The starting design is a 71-residue minibinder that lays two helices across a mostly helical face of its target, a DUF4268 domain-containing protein from Bacteroidia.

Target: MYSKEELKQLKKEFWEGFGTYCSHIPALKRRKSKFMLYNTKMKGVEMKFDATREGAFVILEINLHNPKDRLEKYEQFEQYKTIMEKQFPDGLIWDFAYVREAGNEVCRIYTTKTGIDIHRRIQWMEFYEFMATEMLKLEKAFKTVKEAIE

Starting binder: MKKLTPEQLAKRAEYKEQFDEIAARTYKLFFEDADDDDDDDDEEENVKSFPELIAFMSKMLEEAIEEEEKQ

Predicted complex (target, then binder):
Amino acid sequence: MYSKEELKQLKKEFWEGFGTYCSHIPALKRRKSKFMLYNTKMKGVEMKFDATREGAFVILEINLHNPKDRLEKYEQFEQYKTIMEKQFPDGLIWDFAYVREAGNEVCRIYTTKTGIDIHRRIQWMEFYEFMATEMLKLEKAFKTVKEAIE
Amino acid sequence: MKKLTPEQLAKRAEYKEQFDEIAARTYKLFFEDADDDDDDDDEEENVKSFPELIAFMSKMLEEAIEEEEKQ
């Protein structure tokens, strides 16, 4: 398999390629300041990507430090689940107790495409398509729910 | 130019079909309904370029195929 140095370079190329992919798409180019590092402007709520050997992930993460505040925010989104899932025919995955690699607990509301592996360059176009498409859907859902909550 | 095995030719055809499907979906989702030709606001940053995207994706696919075939 790949050495540790090769994996680091592979991941760098993957994310640079995603940036290039997005830069050629006018709608995503107009969101260039936020699409790769999405700022929701809601305290404790981030939207981000992940790409692993198991698949692609498009994630709304709630990382408020206080567990009661974090769960309360999660429940606010859950109250609007129908709106959140409007553009997701297979629904979203709702996880109120996800443990990050660093050991801290967060809530995640996400969609995933499995069966693709970041170590296989031949599959990178499937990652990019999924990540770009699903983040636009999640952004729309988030903005609608944010208006309802705030 | 290296000779390709029948298995490599079949795999390349499969990857090409997948590429065409992705390209068609990309066009429909991001380019077909782009009615606002607002290049004039930020010309270089707002250039709509489906051919440039396809060229990028084609290059990436060719390199990926070659990498797969070395294994």

Binder Phe19, Ile22, Met57, Met60 and Leu61 gather around target Met125, while binder Leu53 and Phe56 cover target Tyr21. Salt bridges join binder Arg25, Asp38 and Glu68 to target Glu129, Arg30 and Arg120, respectively. All structures and binding changes here are computed, and none has been checked by experiment.

## Step 1: p.Glu45Leu and p.Leu61Tyr

In the binder's second helix, Glu45 grazes target Lys29 and Leu61 rests on target Met125. Together, these swaps are predicted to outperform the starting design, so both are kept.

Leu45 still only grazes Lys29, while Tyr61 meets target Ile122. The binder shifts, gaining packing against target Glu126 and Glu129 and losing some made by its own Phe30 and Phe31. The new seating may explain the gain, but neither swap can be credited alone.

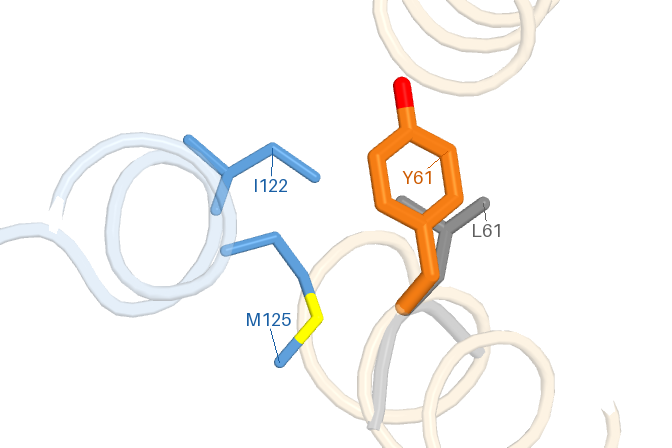
The p.Leu61Tyr swap, with the old side chain gray, the new one orange, and target Ile122 and Met125 blue. Here and below, any dashes link polar atoms that lie close in one sampled model; the text counts only contacts that most of the models share.

## Step 2: p.Arg25Ser and p.Thr26Arg

In the first helix, binder Arg25 pairs with target Glu129, though it lies near the target's like-charged Lys113. Binder Thr26 packs against and hydrogen-bonds to target Tyr21. Judged against the best design so far, the swaps give far weaker predicted binding and are dropped.

No reliable pose emerges. Plausibly, serine cannot replace the salt bridge, and arginine is too long for threonine's spot.

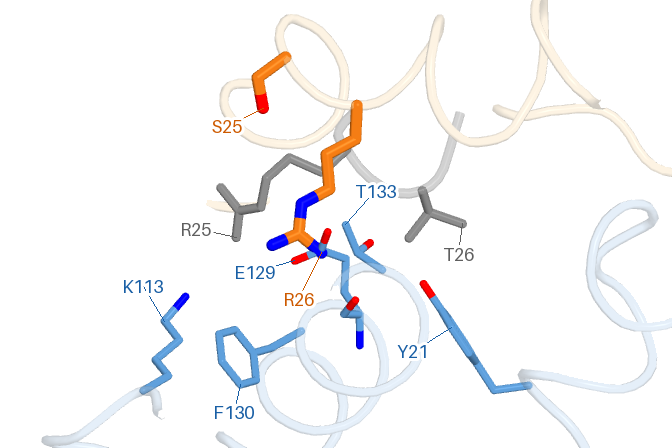
The p.Arg25Ser and p.Thr26Arg variant laid onto the earlier pose, with target Tyr21, Lys113 and Glu129.

## Step 3: p.Phe56Trp

Binder Phe56, in the second helix, lies against target Gly17, Thr20 and Tyr21. Carrying tryptophan here, the binder is expected to attach more firmly, and the swap is kept.

Trp56 retains those neighbors and also reaches target Met125 and Tyr128, although binder Met60 loses Tyr128. The larger ring probably helps by spanning two target helices.

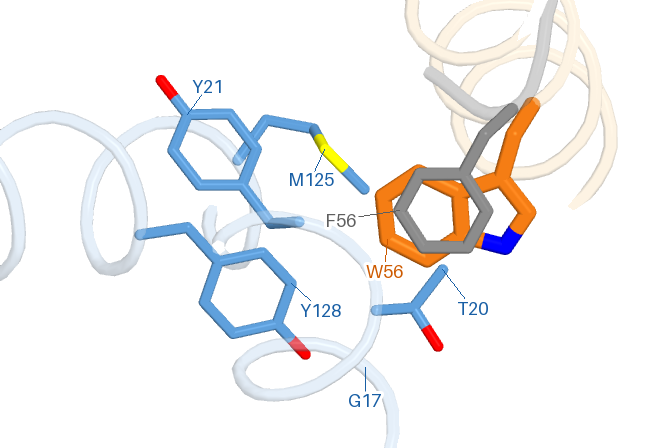
The p.Phe56Trp swap among target Gly17, Thr20, Tyr21, Met125 and Tyr128.

## Step 4: p.Ser49Tyr and p.Phe50Trp

Earlier in that helix, binder Ser49 brushes target His24, and binder Phe50 has no lasting target contact. With both swaps in place, the binder is predicted to underperform the best design so far, so neither stays.

Tyr49 packs against target His24 and Lys29, while Trp50 finds no steady partner. The added contacts do not explain the loss.

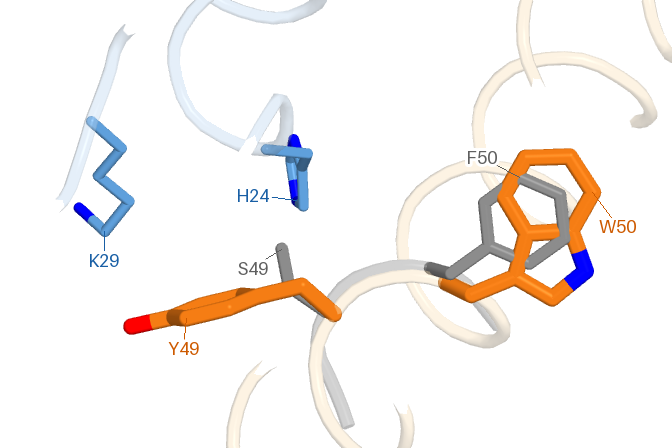
The p.Ser49Tyr and p.Phe50Trp swaps with target His24 and Lys29.

## Step 5: p.Tyr15Trp and p.Glu62Asn

Binder Tyr15, in the first helix, leans on target Ile122; binder Glu62, in the second, makes no steady target contact. In predicted standing, this pair roughly matches the best design so far and is not adopted.

Trp15 keeps the Ile122 contact and Asn62 adds none, which fits the unchanged result.

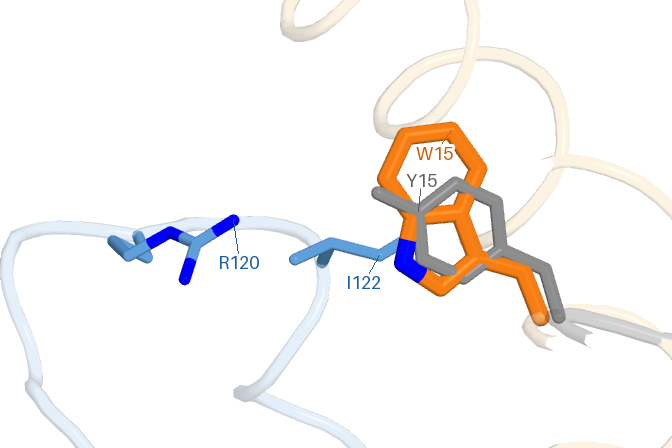
The p.Tyr15Trp swap beside target Arg120 and Ile122.

## Step 6: p.Tyr15Trp

Here only binder Tyr15, resting on target Ile122, changes. Judged against the best design so far, predicted binding is about the same, and tyrosine stays.

Trp15 covers the same residue, so the extra ring area apparently buys nothing.

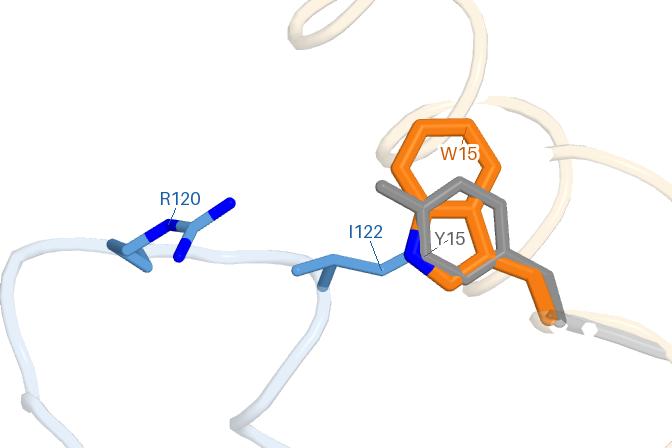
The lone p.Tyr15Trp swap with target Arg120 and Ile122.

## Step 7: p.Phe30Val

Binder Phe30, in the first helix, contacts target His24, Ile25 and Pro26. Carrying valine, the binder is expected to attach about as firmly, and the swap is not taken.

Val30 only skims those three, while binder Leu29 picks up target Thr133. Either the ring contributes little or the new contact compensates.

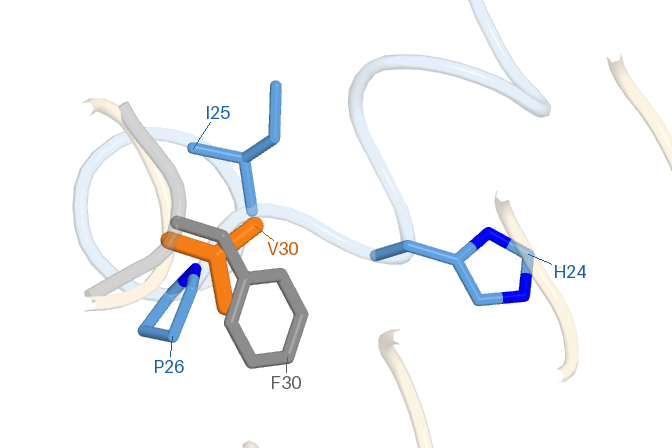
The p.Phe30Val swap facing target His24, Ile25 and Pro26.

## Step 8: p.Ser49Tyr and p.Ile65Met

Binder Ser49 and Ile65, both in the second helix, lightly touch target His24 and Ile122, respectively. With these swaps, the binder is predicted to fall far below the best design so far, and both are discarded.

Tyr49 lies against target Lys29, and Met65 stays marginal. Contacts even appear elsewhere, including a hydrogen bond from binder Tyr15 to target Arg120, leaving the large drop unexplained.

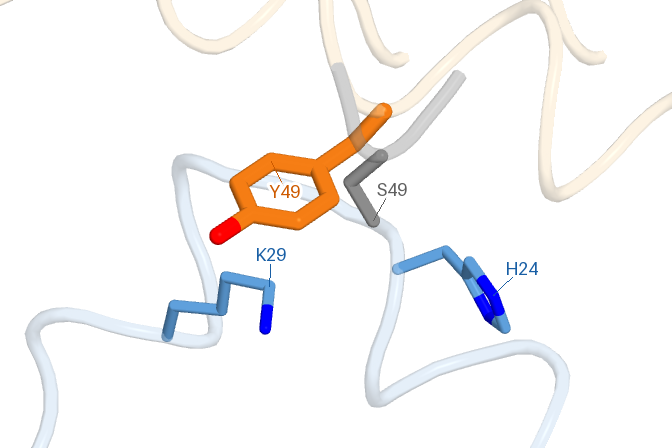
The p.Ser49Tyr swap near target His24 and Lys29.

## Step 9: p.Tyr15Trp and p.Ser49Tyr

Binder Tyr15 sits on target Ile122, and binder Ser49 just reaches target His24. The pair's predicted standing is below the best design so far, so it is dropped.

Trp15 holds Ile122, and Tyr49 again meets target Lys29. Since Trp15 alone is neutral, suspicion falls on Tyr49 in this setting.

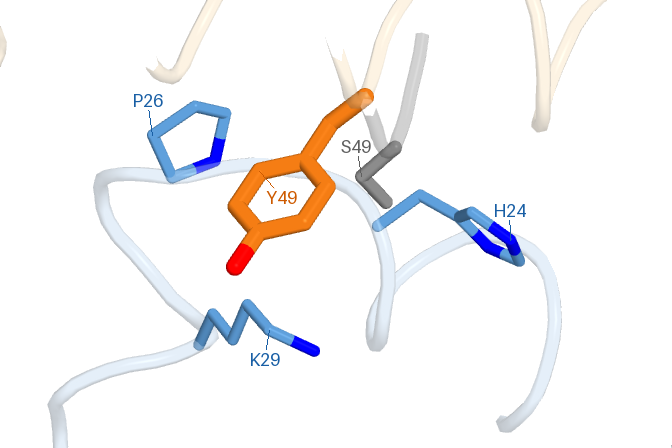
The p.Ser49Tyr swap with target His24, Pro26 and Lys29.

## Step 10: p.Ser49Asp and p.Met57Tyr

Binder Ser49 brushes target His24, while binder Met57 nestles centrally against target Tyr21 and Met125. Compared with the best design so far, the swaps sharply diminish predicted binding and are rejected.

There is no trustworthy pose to inspect. A rigid tyrosine may not fit where flexible methionine does, though the new charge at binder position 49 could also matter.

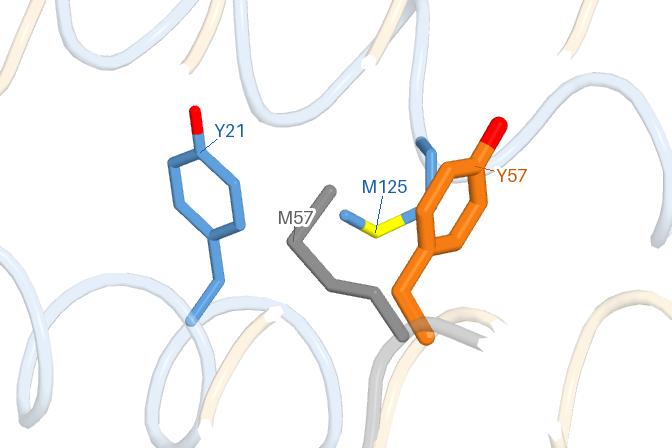
The p.Met57Tyr swap with target Tyr21 and Met125.

## Step 11: p.Tyr15Phe and p.Glu67Asp

Binder Tyr15 contacts target Ile122, and Glu67, late in the binder's second helix, forms a salt bridge with target Arg121. Carrying both swaps, the binder is expected to hold about equally firmly; neither is kept.

Phe15 preserves the packing, and the shorter Asp67 touches Arg121 without bridging. Neither the hydroxyl nor that bridge seems essential.

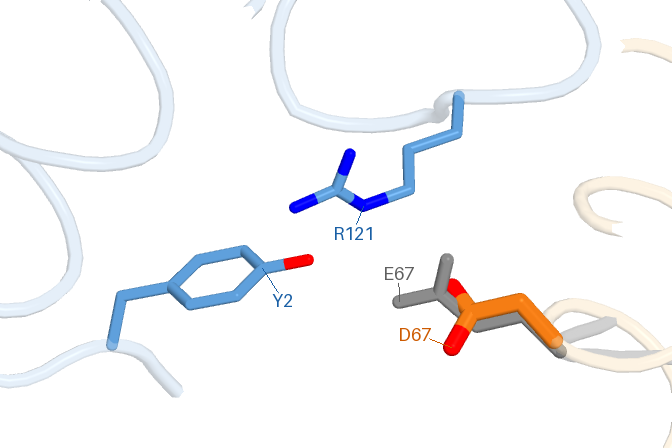
The p.Glu67Asp swap with target Tyr2 and Arg121.

## Step 12: p.Asp39Leu

Asp39, in the binder's acidic loop, pairs with target Arg30. With leucine in place, the binder is predicted to roughly match the best design so far, and aspartate stays.

Leu39 rests on target Pro26 instead, perhaps an even trade of charge pairing for nonpolar contact.

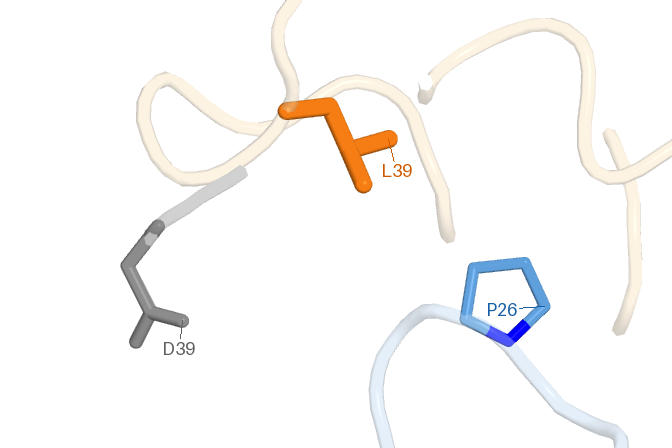
The p.Asp39Leu swap near target Pro26, with the old binder laid onto the new pose.

## Step 13: p.Phe30Val and p.Ser49Tyr

Binder Phe30 covers target His24, Ile25 and Pro26, a patch that binder Ser49 only grazes at His24. This pair is predicted to outperform the best design so far, and both swaps carry forward.

Val30 contacts Ile25, while Tyr49 takes over His24 and Pro26. Binder Asp37 gains a salt bridge to target Arg31, and binder Leu45 and Leu53 add packing on the same patch. Valine alone is neutral, and every Tyr49 variant retaining Phe30 loses ground, so the smaller residue probably makes room for the tyrosine.

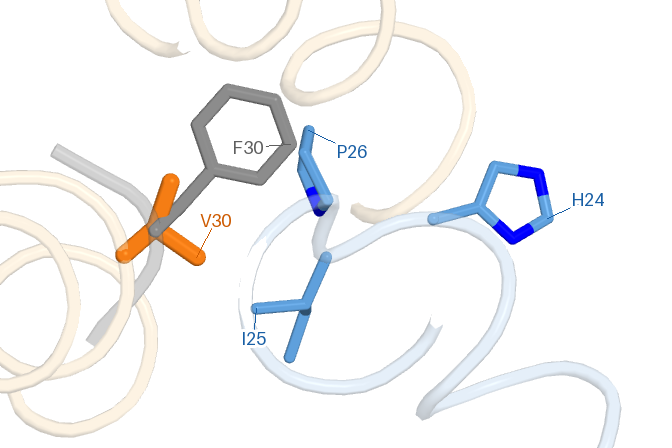
The p.Phe30Val swap alongside target His24, Ile25 and Pro26.

## Step 14: p.Tyr15Trp and p.Lys28Ala

In the binder's first helix, Tyr15 touches target Ile122 and Lys28 has no steady target partner. Judged against the best design so far, the swaps greatly weaken predicted binding and are dropped.

Trp15 keeps Ile122, but binder Leu29, Asp37 and Tyr49 lose target Tyr21, Arg31 and Pro26, respectively. Removing a positive charge may unsettle the binder's nearby acidic stretch, though the swaps' effects cannot be separated.

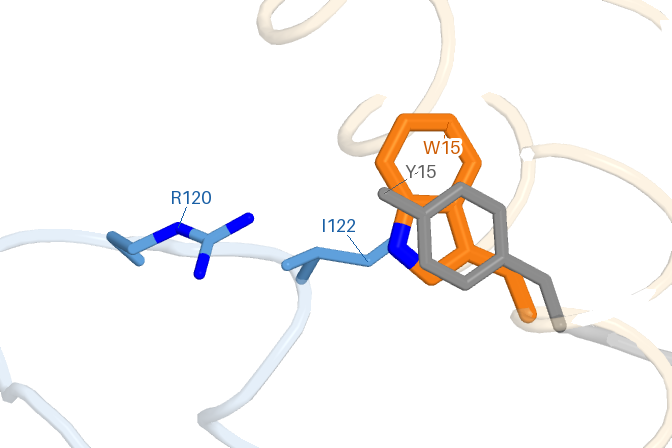
The p.Tyr15Trp swap next to target Arg120 and Ile122.

## Step 15: p.Lys2Arg and p.Tyr15Trp

Lys2, near the binder's N terminus, makes no lasting target contact; binder Tyr15 rests on target Ile122. Carrying these swaps, the binder is expected to attach less firmly, so neither stays.

Arg2 remains unengaged and Trp15 keeps Ile122. The bridge from binder Asp37 to target Arg31 disappears again, which may contribute.

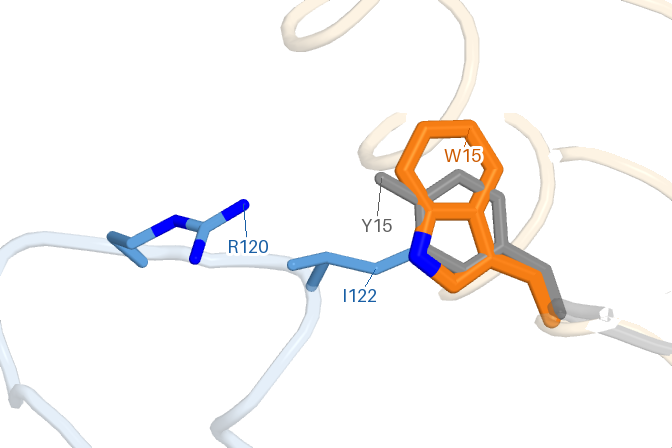
Target Arg120 and Ile122 with the p.Tyr15Trp swap.

## Step 16: p.Tyr15Trp and p.Ile54Leu

Binder Tyr15 meets target Ile122, while Ile54, in the binder's second helix, has no regular target contact. With both swaps in place, the binder is predicted to underperform the best design so far, and they are discarded.

Neither position changes partners. Binder Tyr49 gains target Lys29 and binder Leu29 gains target Thr133, but binder Val30, Asp37 and Asn46 lose target Ile25, Arg31 and Pro26. Trp15 is common to three straight losses, so it may be less tolerated in this background, where it is never tested alone.

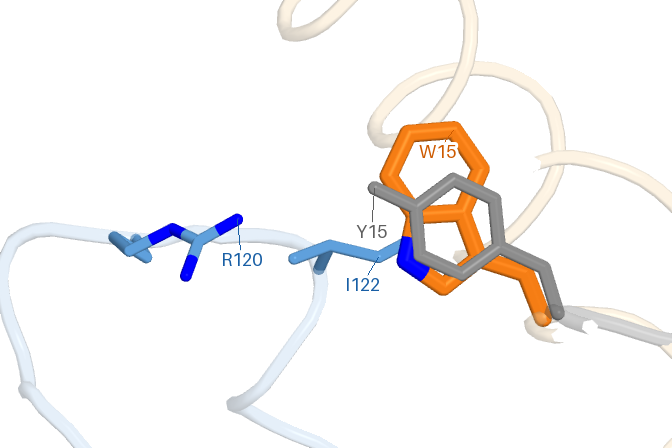
A close-up of p.Tyr15Trp with target Arg120 and Ile122.

## The overall best and what the predictions favor

The step 13 design is the overall best, with far better predicted binding than the start and a confidently modelled interface. It carries p.Phe30Val, p.Glu45Leu, p.Ser49Tyr, p.Phe56Trp and p.Leu61Tyr.

Final binder: MKKLTPEQLAKRAEYKEQFDEIAARTYKLVFEDADDDDDDDDEELNVKYFPELIAWMSKMYEEAIEEEEKQ

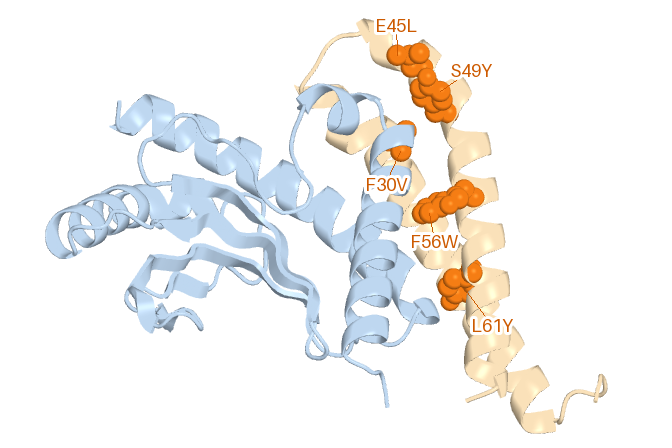
The final complex, with the target pale blue, the binder pale orange and the changed side chains as orange spheres.

The predictions favor a nonpolar center over target Tyr21 and Met125, with a broad aromatic at binder position 56, supported by binder Ile22, Leu53, Met57 and Met60. Binder rings at 15 and 61 cover target Ile122. At target His24 to Pro26, they favor binder Tyr49 only when paired with the smaller Val30. Acidic binder residues at 37, 38, 42 and 68 meet target arginines, although the bridges from 39 and 67 appear dispensable.

The predictions also suggest keeping binder Arg25 for target Glu129, small polar Thr26 for target Tyr21, and flexible Met57, though that evidence comes from paired swaps. In the binder, they argue against combining Tyr49 with Phe30, and against Trp15, which never appears in an improved design.